User: How does a small helical binder grip a site that is partly a greasy helical patch and partly a strand and loops, where polar backbone groups need partners? The target is a heme-binding protein from Sphingomonadaceae.

Target: MEQGQKDEAGRGEGSLAPEALSGELLEHVLAAARAECERLGVRASIAVVDTAGALAAFLRLPGAFLISTELAIDKAWTAAGFSLSTRGLGDMLAGAEDSVRDGLLRRPRLTVVPGGIPILQGAHCLGAIGVSGGSAQEDEQIAAAGLQQAGTG

Starting binder: SELDKLENEVHAAVLKFMKESKTFKALIEKLREFLKKKGFDYEETIALFRGDPNSTVVTQIQLHELIFG

Co-folded model of the target and the binder:
């Protein structure tokens, strides 16, 4: 069952190759996350990385702490790399042997601070969003809001 | 496609079983049983998913092995 059976107009998708992170999706994710920052009164950095972990989009709201820039990017990188939220990775590591947990947490970019969430389309990872600037819970809420697409309301 | 539908179902199962399984053997045992009930062989099915670098299923199984294997 390989690709190549497709047809529809546009690039929608199908089995052929969904778009990874289109410019429209990136703009939408950033705008939705920014709107949630405004609603919560949080000044944050918002990063999106692709499946290779390369930065695809970034917005630092005025007033976000300097360190939030790198941390937002690292949260996105971690979530994309494991296809799992940074909170979910932290939950798994809490059950690991000390040497496994400590070894992974010493990696330079890896972080289990909540606020990184993979962007999934079914079972396919398109990349991830990372948010830093508020509390861990606020960062995660902002990241989740960025991924609220046309949820059918 | 039907392969995409199966992969989505396996993805959901992996997420659930990862949370329930404290060893890698337990995860794999649950996944084999899940697939067997659907008429599929675990090794052949996972091999099909390995061809997609964006598949979360293989990544999450490998993550569980890294942590609990």
């Amino acid at each position: 069952m390989e690709q190549g059976q497709k047809d529809e107009a546009g690039r929608g998708e199908g089995s052929l190759a969904p778009e990874a992170l289109s410019g429209e999706l990136l703009e939408h994710v950033l705008a939705a996350a920014r709107a949630e920052c405004e609603r919560l009164g949080v000044r944050a950095s918002i990063a999106v990385v692709d499946t290779a972990g390369a930065l695809a989009a970034f917005l630092r709201l005025p007033g976000a702490f300097l360190i939030s820039t790198e941390l937002a990017i690292d949260k996105a990188w971690t979530a994309a790399g494991f296809s799992l939220s940074t909170r979910g990775l932290g939950d798994m590591l809490a059950g690991a042997e000390d040497s496994v947990r400590d070894g992974l947490l010493r990696r330079p970019r890896l972080t289990v601070v909540p606020g990184g969430i993979p962007i999934l389309q079914g079972a396919h990872c398109l990349g991830a969003i990372g948010v830093s600037g508020g509390s861990a819970q606020e960062d995660e809420q902002i990241a989740a809001a960025g991924l609220q697409q046309a949820g059918t309301g | 496609s039907e392969l995409d539908k199966l992969e989505n179902e396996v993805h959901a199962a992996v997420l659930k079983f990862m949370k329930e399984s404290k060893t890698f053997k337990a995860l794999i045992e649950k996944l084999r049983e899940f697939l067997k009930k659907k008429g599929f062989d675990y090794e052949e099915t996972i091999a099909l998913f390995r061809g997609d670098p964006n598949s979360t299923v293989v990544t999450q199984i490998q993550l569980h092995e890294l942590i609990f294997g």

Expert: It has to combine nonpolar packing with well-aimed hydrogen bonds. At the start, the binder's first helix and the stretch from D52 to T56 meet target residues G122 to C125, while its fourth helix lies across target F82, M92 and L104. All structures and outcomes here are computed, with no experimental check. Each variant is compared with the template, the best design so far.

User: Can the T59F/L63I variant out-bind the starting template?

Expert: No, it is predicted to fall far short. In the fourth helix, T59 touches target F82, and L63 touches target F82, L89 and M92. The variant has no reliable pose, so I can only suggest that a large ring and a differently branched neighbour fit poorly around F82.

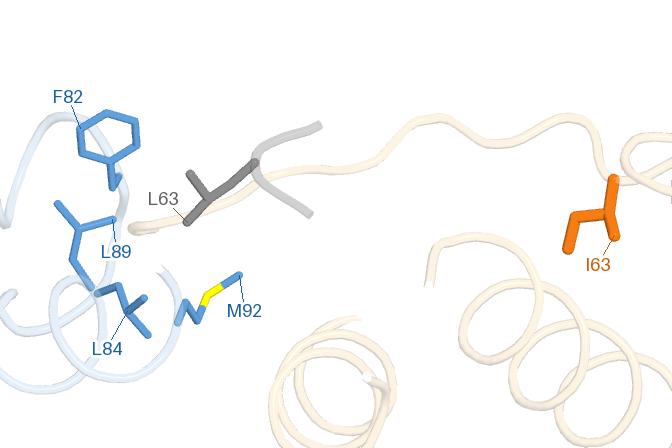
L63I overlaid on the earlier pose near target F82, L89 and M92, with the old side chain gray, the new one orange and target residues blue. These views use one predicted model apiece and draw its polar contacts as dashes; the discussion ignores those that don't recur across predictions.

User: Does L3A/N54L leave the target bound more firmly?

Expert: No, about as firmly in the prediction. Position 3 makes no lasting contact either way. In the loop, L54 adds packing on target P18 and H124 and keeps the backbone hydrogen bond to target C125, which needs no particular side chain.

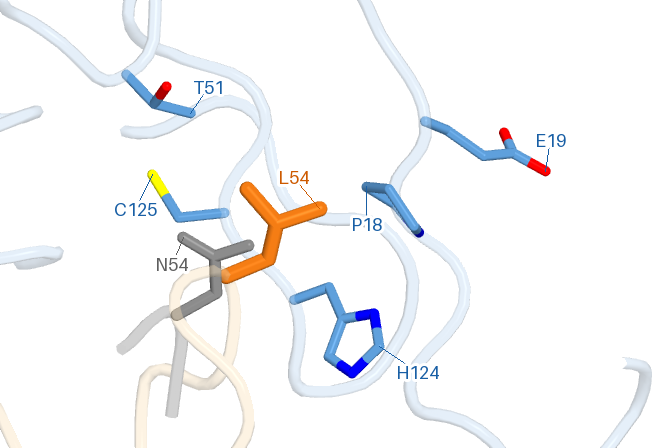
N54L beside target P18, T51, H124 and C125.

User: True or false: N8T/F68L makes a weaker binder.

Expert: True, predicted binding weakens. N8 in the first helix hydrogen-bonds to the backbone of target A123, and F68 lies on target M92 and G95. Shorter threonine might miss that bond, and leucine lacks a flat ring, but without a trustworthy pose both explanations are guesses.

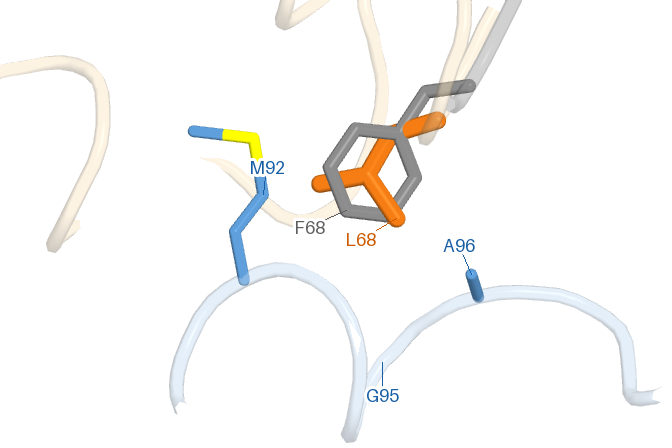
F68L near target M92, G95 and A96.

User: How would binding shift with E7Y/I67L?

Expert: It would likely weaken. Y7 adds target H124 to its contact with A123, L67 keeps isoleucine's partners, target M92, L93 and A96, and binder F68 also reaches A96. The contacts don't explain the decline.

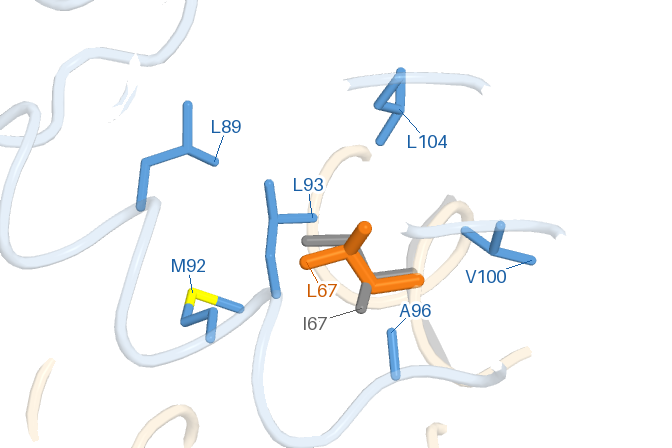
I67L among target M92, L93 and A96.

User: Can N54R/L63T beat the template?

Expert: Yes, it is predicted to, and it becomes the new template. R54 keeps the backbone bond to target C125, trades T51 for packing on E19 and H124, and hydrogen-bonds to E19's backbone. The smaller T63 retains only target F82, while binder M18 gains target L84. The helices may settle differently, though either substitution could be responsible.

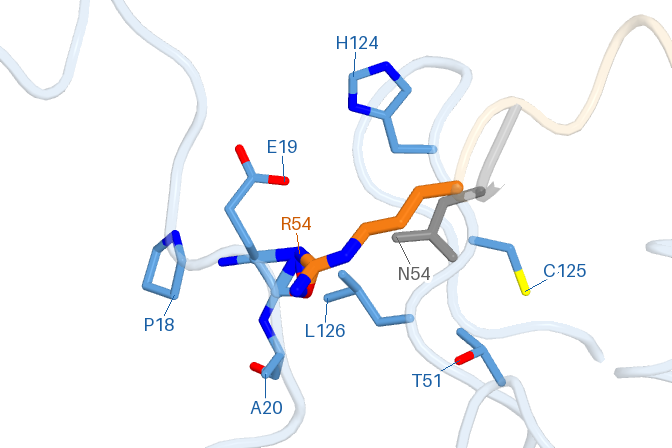
N54R with target E19, H124 and C125.

User: Is the target held more tightly with A47E/R54N?

Expert: No, modelled binding is about level, so the template stays. Position 47, in the third helix, is away from the interface. N54 gives up target E19 and H124 but keeps the C125 backbone bond, while binder T59 and Q60 pick up target S83 and L84, respectively. Arginine's extra reach seems dispensable, which hints that L63T drove the previous gain.

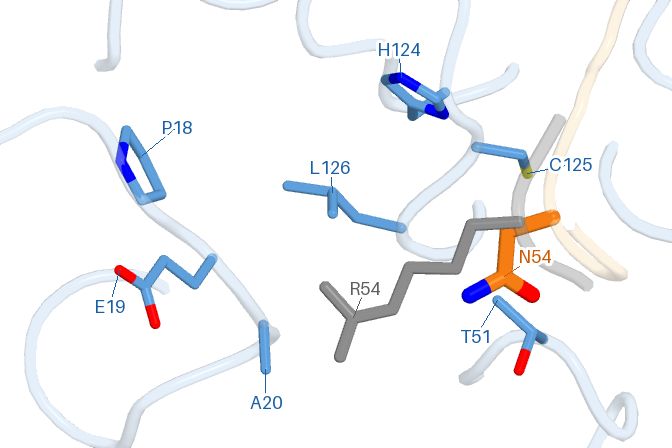
R54N near target E19, H124 and C125.

User: True or false: D52R/Q60I weakens binding.

Expert: False, predicted binding strengthens, and both substitutions carry forward. R52 still rests on target H124 without aspartate's hydrogen bond, and the backbone of binder P53 now bonds to that histidine. Binder R54 adds packing on target T51 and C125. I60 exchanges glutamine's bond to the target S83 backbone for packing on L84. Pairing two nonpolar side chains plausibly helps, but the loop changes too.

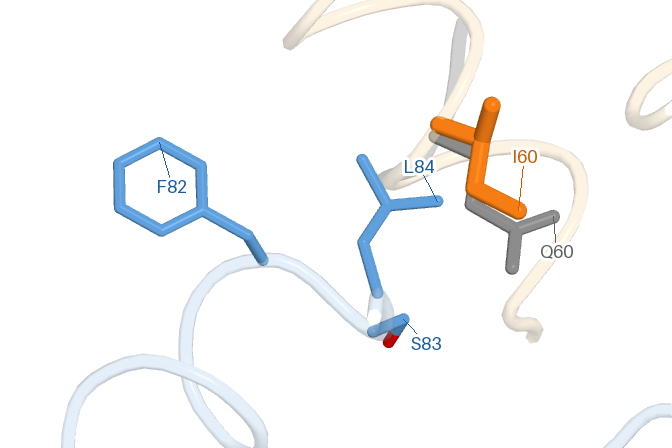
Q60I beside target S83 and L84.

User: What would L15P/R54V do to binding?

Expert: It would probably weaken it greatly. L15 only grazes target L84, but proline removes a backbone hydrogen-bond donor within the first helix. Binder M18 loses L84 too, consistent with a distorted helix. V54 still packs on target C125 but lacks the backbone bond and the E19 and T51 contacts, so either substitution may be costly.

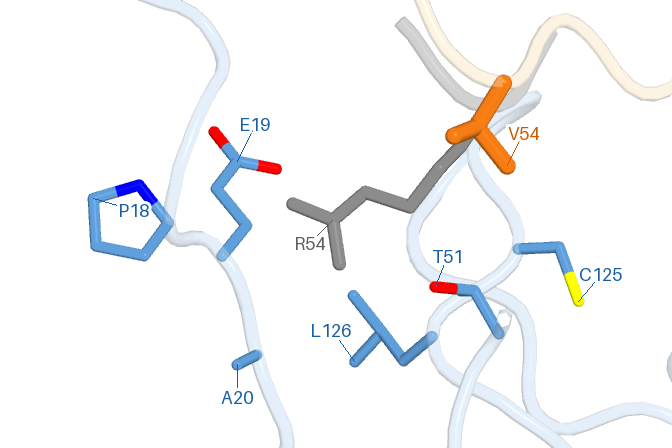
R54V near target E19, T51 and C125.

User: Can R54N/T56A out-bind the template?

Expert: Yes, in the prediction it can, and it takes over as template. N54 drops the bond to target E19 but keeps T51 and C125. At the start of the fourth helix, A56 sheds threonine's packing on target S83 and A123 to C125, along with one hydrogen bond, keeping the backbone bond to A123. A smaller side chain may let the backbones meet more comfortably, although T56A is not tested alone.

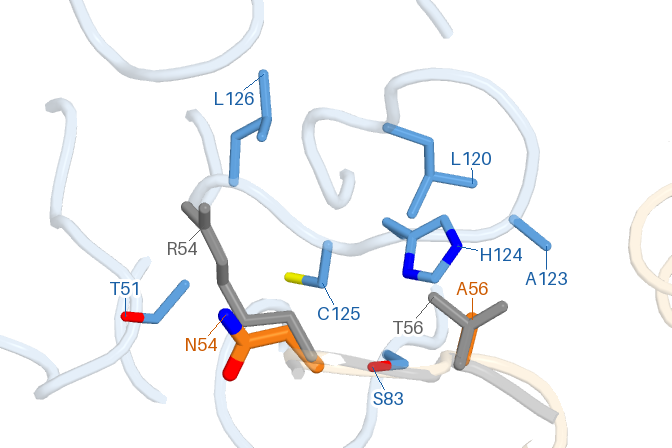
R54N and T56A near target T51, S83, A123 and C125.

User: Does L66F/I67E give a firmer hold?

Expert: No, the computed hold is far looser. F66 loses leucine's contact with target L104. E67 keeps L104 but abandons target M92 and L93, and binder F68 shifts from target G95 to V100. A carboxylate is costly to strip of water and probably suits this greasy patch badly.

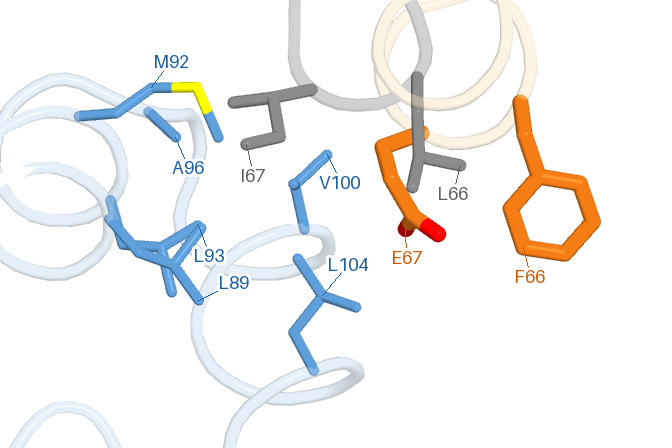
I67E and L66F by target M92, L93 and L104.

User: True or false: E7D/A56G makes the binder weaker.

Expert: True, according to the prediction. The shorter D7 still touches target A123 but loses the hydrogen bond that E7 makes to H124 in this template. G56 keeps its backbone bond to target A123, though glycine's flexibility may loosen the helix.

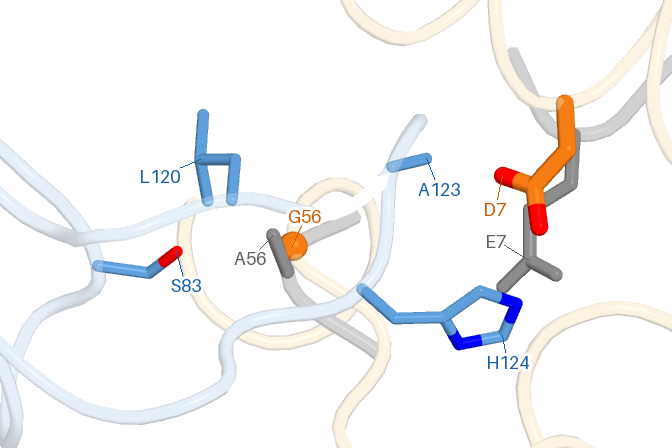
E7D and A56G near target A123 and H124.

User: How would binding respond to R52I/L66F?

Expert: It would likely weaken. I52 still touches target H124, and F66 this time keeps target L104, but the backbone of binder P53 loses its bond to H124. Branched isoleucine may reshape the loop. Phenylalanine at 66 is also suspect, having appeared in another poorer variant.

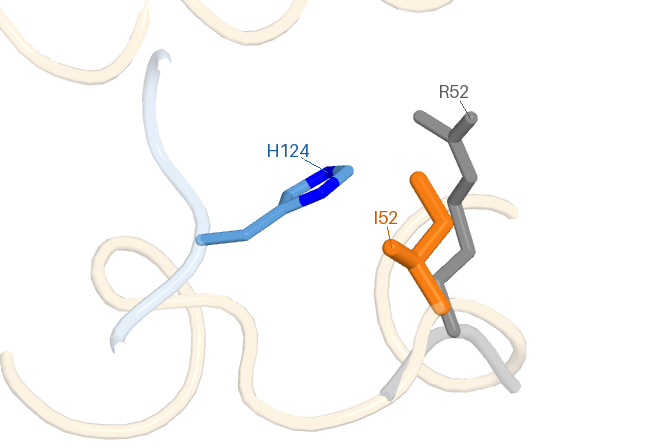
R52I against target H124.

User: Can N8L/I60W outdo the template?

Expert: No, it is predicted to fall short. L8 touches target G122 and A123 but cannot make asparagine's hydrogen bond. W60 keeps target S83 and L84 and bonds to the S83 backbone. Binder T63 gains target M92, but binder M18 and F68 lose target L84 and A96, respectively, so the bulky ring may displace the helices.

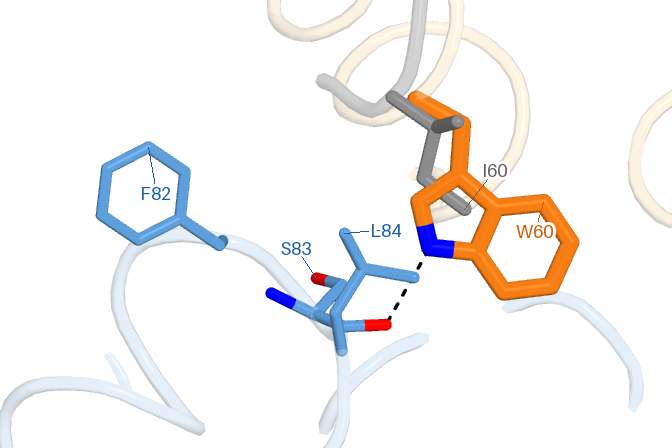
I60W beside target S83 and L84.

User: Is the target bound more firmly with P53E/N54Y?

Expert: No, predicted binding is much the same. Both loop positions keep their backbone bonds, to target H124 and C125. Y54 adds a hydrogen bond to target T51, while E53 sits near the like-charged target E19. These effects may cancel, or both may be small.

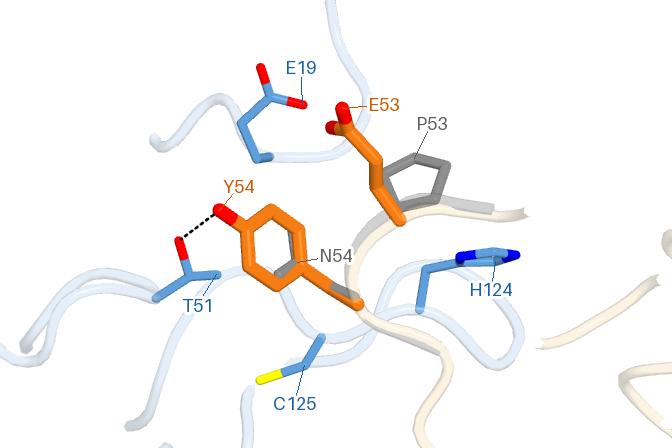
N54Y and P53E near target E19, T51, H124 and C125.

User: True or false: A56E/L66R weakens binding.

Expert: True, it is predicted to weaken sharply. No dependable pose emerges. In the template, A56 lies close against the target A123 backbone and L66 meets target L104, so long charged side chains may crowd the first spot and mismatch the second.

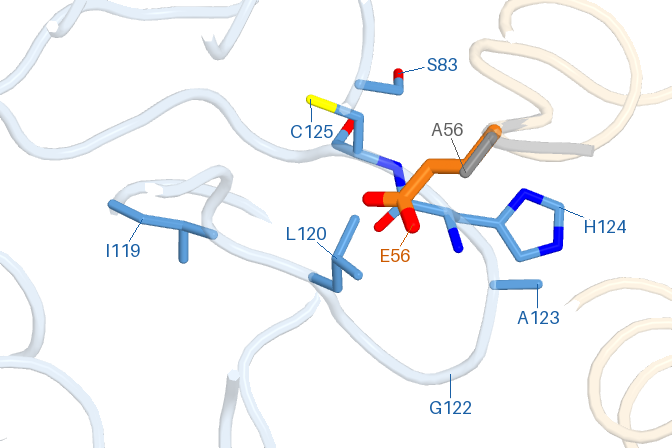
A56E overlaid on the earlier pose near target S83, A123 and H124.

User: How would binding change with N8E/P53R?

Expert: It would probably change little, so the template stays. E8 keeps target G122 but loses the bond to A123, and R53 touches target K6 instead of bonding to H124. The contacts don't explain the tie, but it suggests neither bond is indispensable.

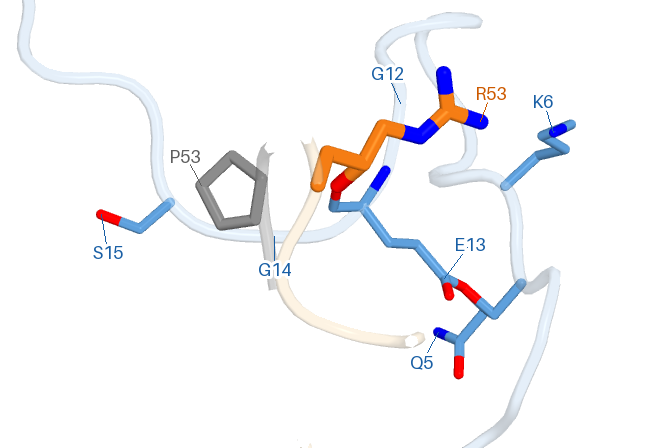
P53R near target K6, with the old binder overlaid on the new pose.

User: Can N54Y/I67Y out-bind the template?

Expert: No, it is predicted to fall well behind, and its pose is too uncertain to read. Y54 is tolerated alongside P53E, so suspicion falls on Y67, whose large, polar-tipped ring may not fit where isoleucine meets target M92, L93 and L104.

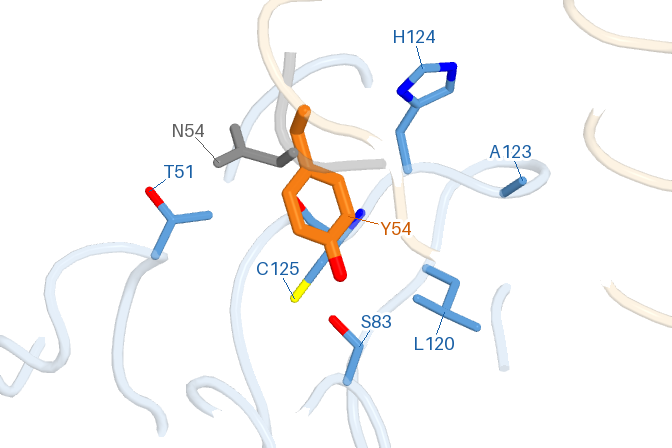
N54Y overlaid on the earlier pose near target T51, H124 and C125.

User: Which design comes out best, and what does this target want?

Expert: The best carries D52R/T56A/Q60I/L63T, with position 54 back at asparagine. It has a confidently modelled interface and is predicted to bind far better than the start.

Final binder: SELDKLENEVHAAVLKFMKESKTFKALIEKLREFLKKKGFDYEETIALFRGRPNSAVVTIIQTHELIFG

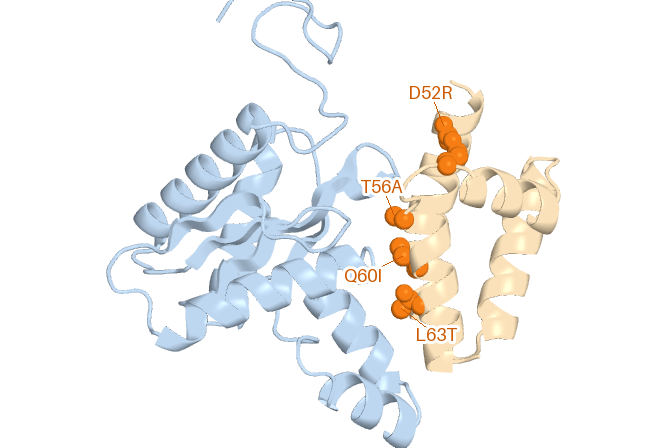
The whole final complex, with the target pale blue, the binder pale orange and side chains that differ from the start as orange spheres.

The predictions favor backbone hydrogen bonds from binder positions 54 and 56 to target C125 and A123, with a small alanine at 56. Position 54 accepts varied side chains in variants that keep its bond. Around target A123 and H124, they favor keeping binder E7, N8, H11 and R52.

Against target F82 to L84, they favor modest side chains: binder T59, I60 and T63, supported by M18. The greasy patch of target M92, L93 and L104 suits nonpolar binder L66, I67 and F68.

Because the substitutions come in pairs, individual blame remains an inference. Still, the predictions argue against proline within the first helix, glycine at 56, charge at 56, 66 or 67, and large rings at 59, 60, 66 or 67. Extra contacts alone do not reliably improve predicted binding.